# Editing a minibinder against a Trichonephila Sushi domain-containing protein

The binder covers a surface of strands and loops on a Sushi domain-containing protein from Trichonephila. An isoleucine-rich strand offers hydrophobic side chains and backbone groups for hydrogen bonding, while neighbouring loops add prolines, small polar residues and positive charges.

Target sequence: MKFQRKRSIETPIQIEIPVGGLPQPHRHSRQSEPSCTIPSCLTTSELKCTIFPSSVSCCQKCAMGYTLDNTVEVTRTCSKNTNSWSPCNFEECKPYVDCGVTLCHGGSQVCSTPTVTDPVCCSIKCEAFEDNEACEEEVYKCDTNGKWSPSLPFCVTPGSGLQLVARPQGI

Starting binder, 85 residues: SNEYRNDFEIVMHVVENQVEHNPGIPSKAYRQQFKALAQIIEQAEEEGSPEDEELLEEMKKRYPKQYKKYKKMRKELKKEEKKKQ

At the start, the binder's first helix lies along the target loop from P34 to S40 and also reaches target I15, I17, I51 and K80. Its second helix follows the target from T11 to P18.

All structures and outcomes here express how a computational model sees the interface, and none comes from an experiment. Each mutant is compared with the parent sequence, meaning the best design up to that point.

## 1. V14Y

V14Y, in the binder's first helix, causes a large predicted loss of affinity. The valine nestles against target I17 and I38, whereas the tyrosine mutant cannot be placed reliably on the target. A likely reading is that the space beside these isoleucines suits a compact hydrophobic group and cannot take a large ring with a polar tip. Valine stays.

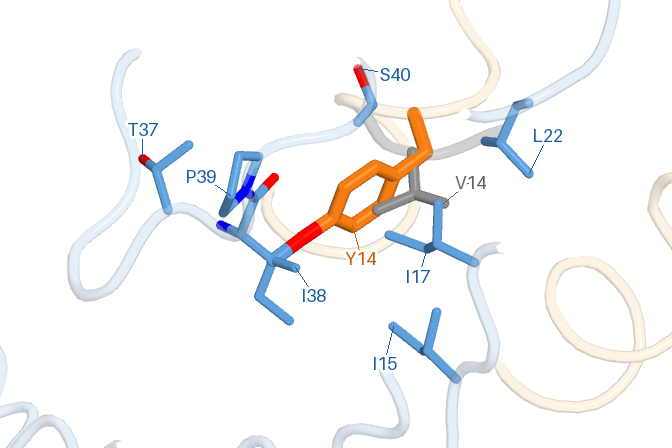
V14Y, with the old side chain in gray, the new one in orange and target residues, including I15, I17 and I38, in blue. Dashes in these pictures mark polar contacts in a single prediction; the text counts only contacts that most of the models share.

## 2. I25Y

Predicted affinity is higher with I25Y, in the loop between the binder's first two helices. Both side chains rest on target P18, but an aromatic face often pairs well with a proline ring, which may explain the gain.

Elsewhere, binder N6, I10 and V19 pick up contacts with target P34, C36 and L22, respectively, while binder Q32 gives up its hydrogen bond to the backbone of target Q14. I25Y enters the parent sequence.

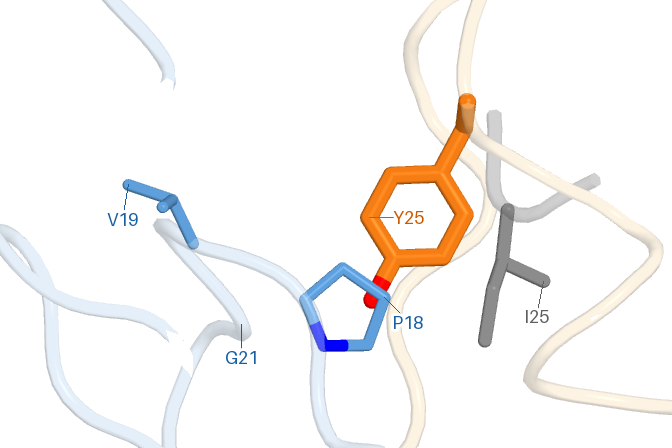
I25Y beside target P18, V19 and G21, with the old binder laid onto the new pose.

## 3. E58H

E58H, in the binder's third helix, leaves predicted affinity about the same. Neither glutamate nor histidine engages the target consistently, so the charge here probably matters little to the interface. Binder A29 loses contact with target E16 at no evident cost. The edit is not kept.

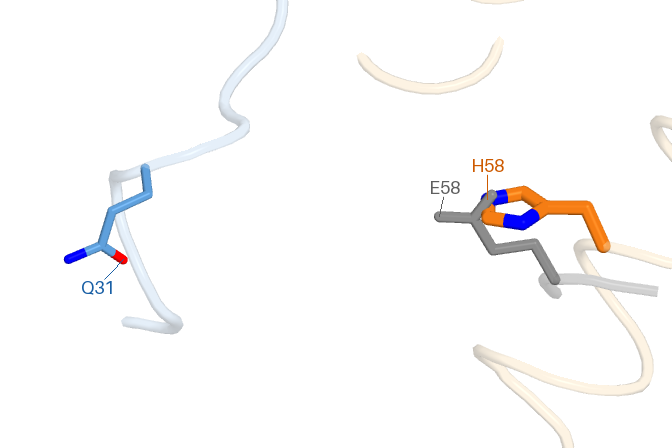
E58H shown with target Q31.

## 4. D7T

The first-helix edit D7T brings a predicted loss. Aspartate forms a salt bridge with target K80. Threonine still hydrogen-bonds to that lysine and also touches target I9 and I51, but it has no charge.

The binder shifts: its Y4 meets target S8, its N6 trades packing against target P34 and S35 for contact with target K80, and its N17 leaves target Q24. The new interactions apparently fail to make up for the charge pair and the original seating, so binder D7 remains.

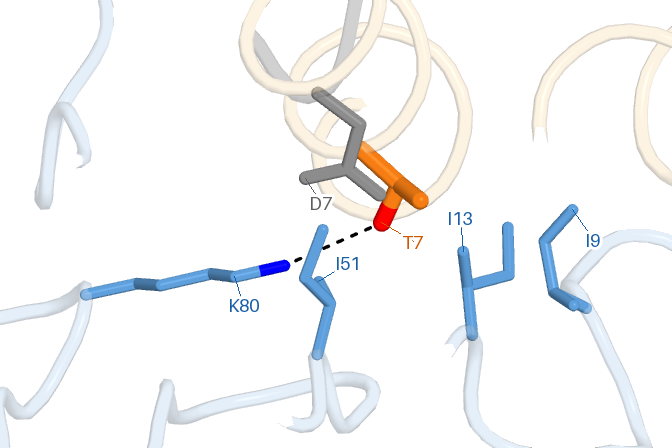
D7T among target I9, I13, I51 and K80.

## 5. E9P

With E9P in the first helix, predicted affinity is far lower. Proline touches target P34 just as glutamate does, but the binder moves. Binder N6 loses its hold on target P34 and S35, including a hydrogen bond to the S35 backbone, while binder D7, V14 and Q18 find target I13, I15 and L22, respectively.

Proline lacks the backbone NH that a helix uses for hydrogen bonding, so a distorted helix is a plausible cause. The mutant is dropped.

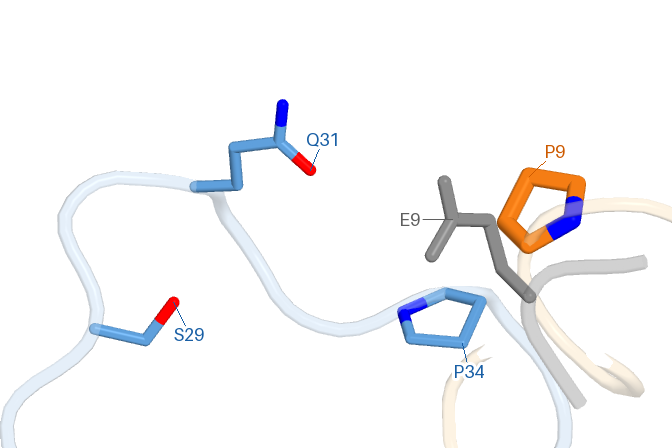
E9P near target S29, Q31 and P34.

## 6. E9D

E9D, at the same binder position, yields a predicted gain. Aspartate keeps the negative charge and the contact with target P34 on a side chain shorter by one methylene. Binder Q33 now reaches target I15, and binder N17 lets go of target Q24.

The shorter residue may let the helix settle more comfortably against the loop, although the contacts do not establish this. The parent sequence now carries E9D/I25Y.

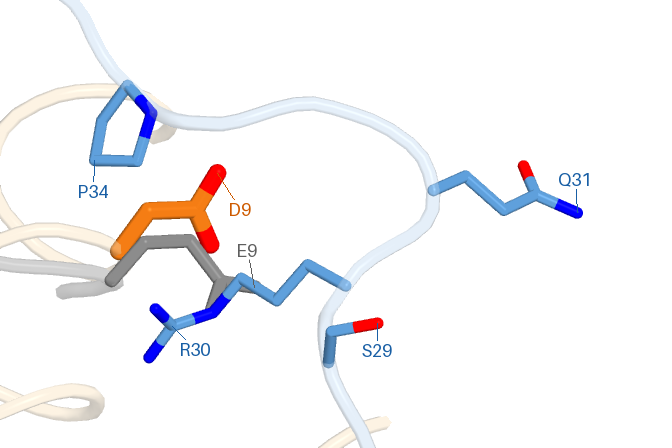
E9D alongside target S29, R30, Q31 and P34.

## 7. A29F

A large predicted loss follows from A29F in the binder's second helix. Alanine and phenylalanine both lie against target E16 and P18, and nearby binder Q32 moves its packing from target Q14 to target E16.

Such modest changes do not account for the size of the loss. One possibility is that the ring crowds a close approach between helix and strand that a methyl group allows. Alanine is retained.

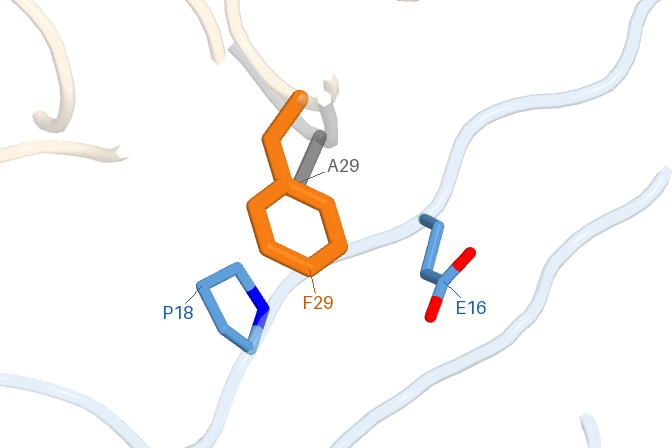
A29F next to target E16 and P18.

## 8. D7I

D7I, in the first helix, lowers predicted affinity sharply. Isoleucine cannot reproduce the salt bridge to target K80, and no dependable bound arrangement emerges.

Together with D7T, this suggests an order of preference opposite the lysine: a negative charge first, a neutral hydrogen-bonding group next and a pure hydrocarbon last. The parent sequence keeps its aspartate.

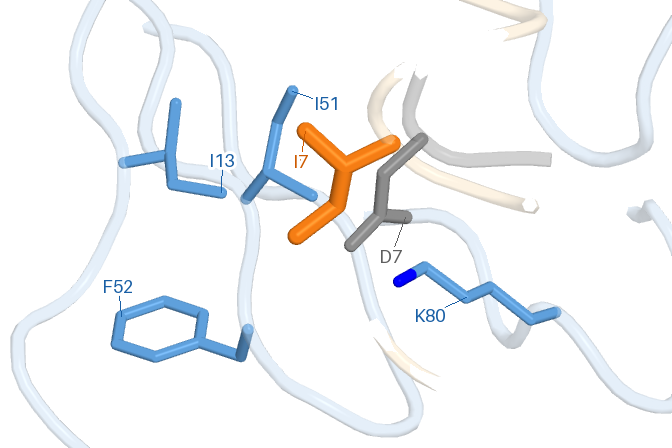
D7I laid onto the earlier design's pose, with target I13, I51, F52 and K80.

## 9. E3A

Near the start of the first helix, E3A makes no appreciable difference to predicted affinity. Glutamate only grazes target P53, and alanine has no lasting partner, so there seems to be little to lose by trimming this side chain. The edit is not carried forward.

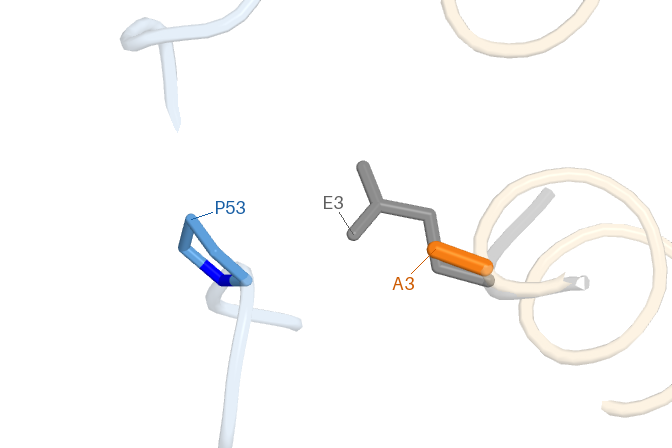
E3A shown with target P53.

## 10. N22K

The prediction is essentially unchanged for N22K, in the loop after the binder's first helix. Neither residue holds a contact with the target, and the added positive charge presumably finds nothing to attract or repel. Asparagine stays.

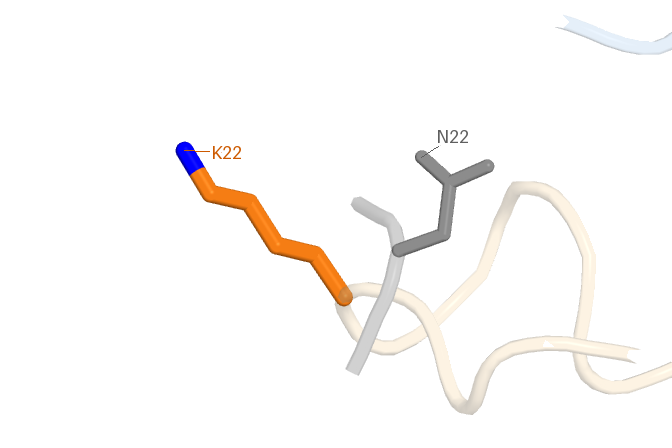
N22K with the old binder laid onto the new pose and no target residue close enough to draw.

## 11. Q32N

Q32N, in the second helix, is predicted to bind about as well as the parent sequence. Glutamine lies against target Q14 and I15 and hydrogen-bonds to the backbone of target E16. The shorter asparagine keeps all of this except the Q14 contact, and binder Q33 also slips away from target I15.

Preserving the amide's bond to the strand may be what makes the swap tolerable. The parent sequence keeps glutamine.

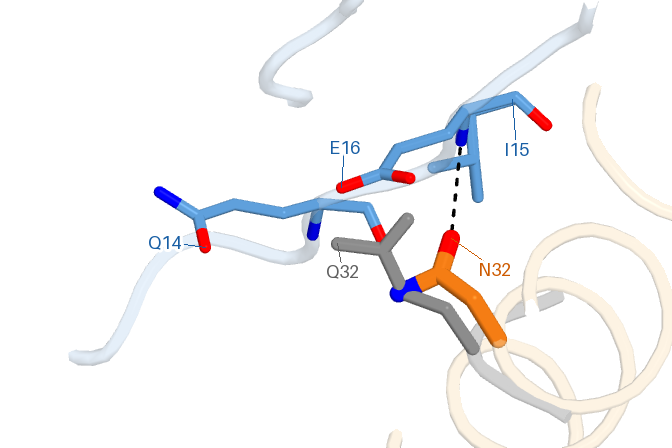
Q32N along target Q14, I15 and E16.

## 12. H21L

The loop edit H21L produces neither a clear predicted gain nor a clear loss. Histidine has no persistent target contact in the parent sequence, while leucine reaches target L22 and Q24. Meanwhile, binder Q32 and Q33 lose their packing against target Q14 and I15, respectively.

These changes may offset each other, or each may simply be minor. Leucine is not adopted.

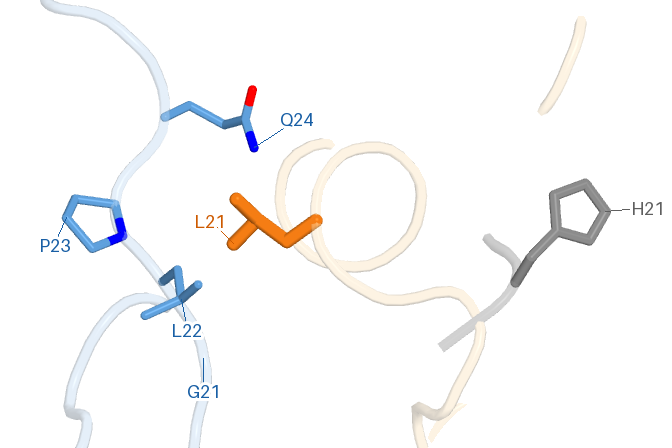
H21L by target G21, L22, P23 and Q24, with the old binder laid onto the new pose.

## 13. R62N

Predicted affinity holds level with R62N in the third helix. Arginine merely brushes target R30, and asparagine makes no regular contact. Target R30 instead forms a salt bridge with binder E16 and a hydrogen bond with binder Y63.

Removing a like charge may let the target arginine approach, but exposed polar pairs compete with water and often add little. The parent sequence is unchanged.

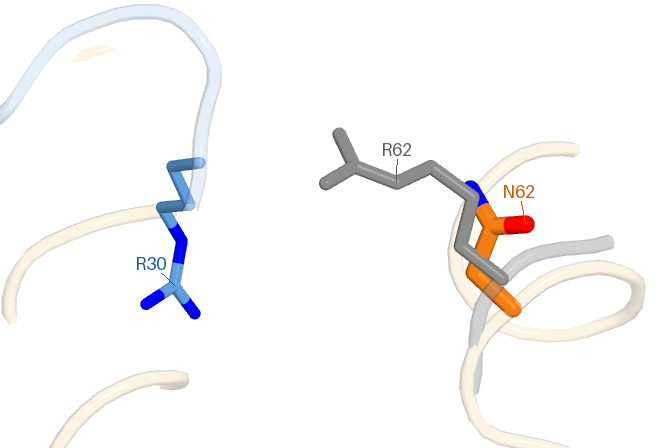
R62N shown with target R30.

## 14. H13N

H13N, in the first helix, is about neutral in the prediction. Histidine leans on target T37, whereas asparagine makes only glancing contacts with target H28, R30, P34, T37 and S40. Binder Q32 also parts from target Q14. The ring's packing therefore appears dispensable, though with no gain from the edit, histidine stays.

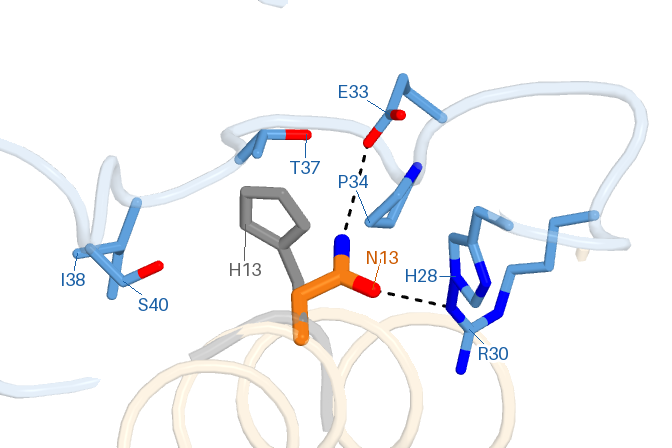
H13N among target residues including H28, R30, P34, T37 and S40.

## 15. G48I

G48I, in the loop after the second helix, comes out lower in predicted affinity. Neither residue has a stable target partner. Binder N17 gains contact with target Q24 and binder Q33 loses target I15, which does not clearly explain the result.

Glycine can adopt backbone angles that are difficult for a β-branched residue, so the cost may arise within the binder's own turn. Glycine is kept.

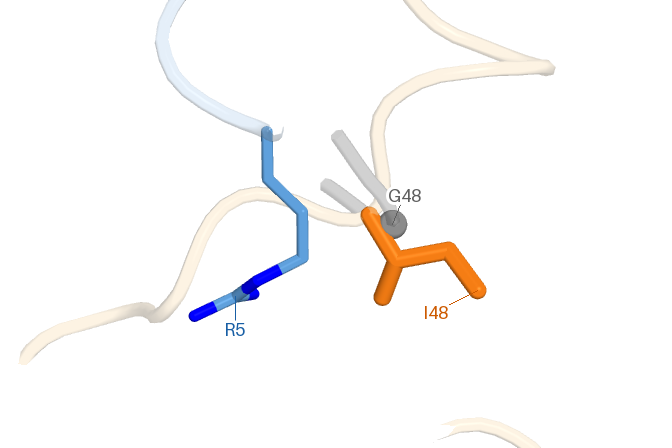
G48I shown with target R5.

## 16. D9G

Back in the first helix, D9G leaves predicted affinity roughly where it is. Aspartate sits against target P34, which glycine only skims, and binder Q32 loses contact with target Q14.

Since glycine does about as well, the advantage of aspartate over glutamate may come from reduced bulk, with the charge contributing little. Proline's loss would then reflect its particular backbone constraints. Aspartate remains.

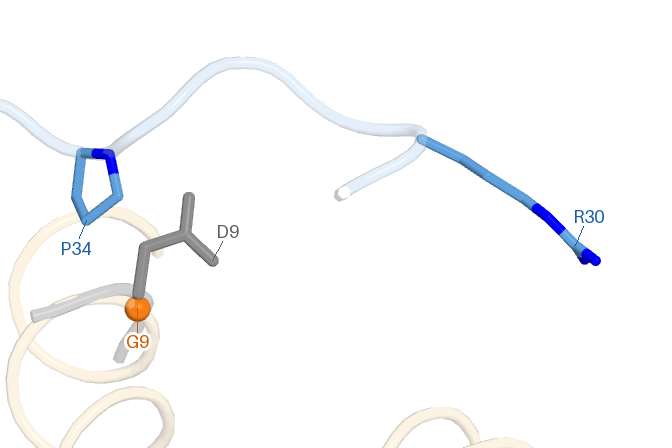
D9G near target R30 and P34.

## The resulting design

The best design overall is E9D/I25Y, a large predicted gain over the starting binder, and its interface is modelled with confidence.

Final sequence: SNEYRNDFDIVMHVVENQVEHNPGYPSKAYRQQFKALAQIIEQAEEEGSPEDEELLEEMKKRYPKQYKKYKKMRKELKKEEKKKQ

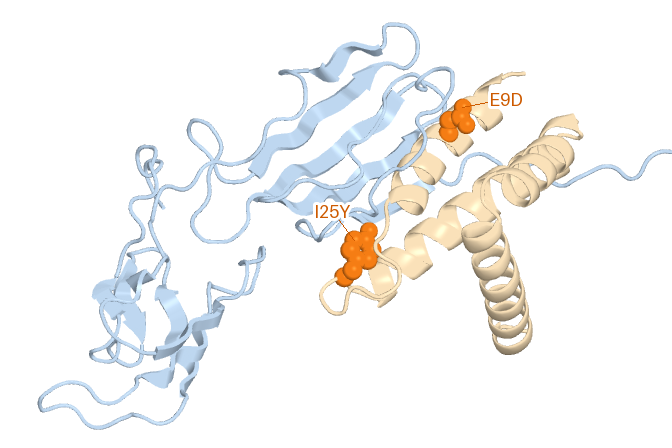
The whole final complex, with the target in pale blue, the binder in pale orange and the E9D/I25Y side chains as orange spheres.

## What this target wants from a binder

On the binder's first helix, the predictions favor a negative charge at position 7, facing target K80, and a compact hydrophobic residue at position 14, against target I17 and I38. Binder position 9, beside target P34, does best with a small residue, either aspartate or glycine. Around target P18, the favored combination is tyrosine at binder position 25 and a small alanine at position 29.

Other modelled contacts are untested by edits. Binder I10, V11 and I40 cover target isoleucines, binder N6, Q33 and Q39 hydrogen-bond to the target backbone, and binder E16 and N17 pair with target R27 and S40, respectively. At binder position 32, either amide side chain can bond to the target strand. Binder positions 3, 13, 21, 22, 58 and 62 accept the replacements tried without predicted benefit, even where new contacts appear.

The predictions argue against bulky aromatic rings at binder positions 14 and 29, an uncharged residue at 7, proline at 9 and isoleucine in place of the loop glycine at 48.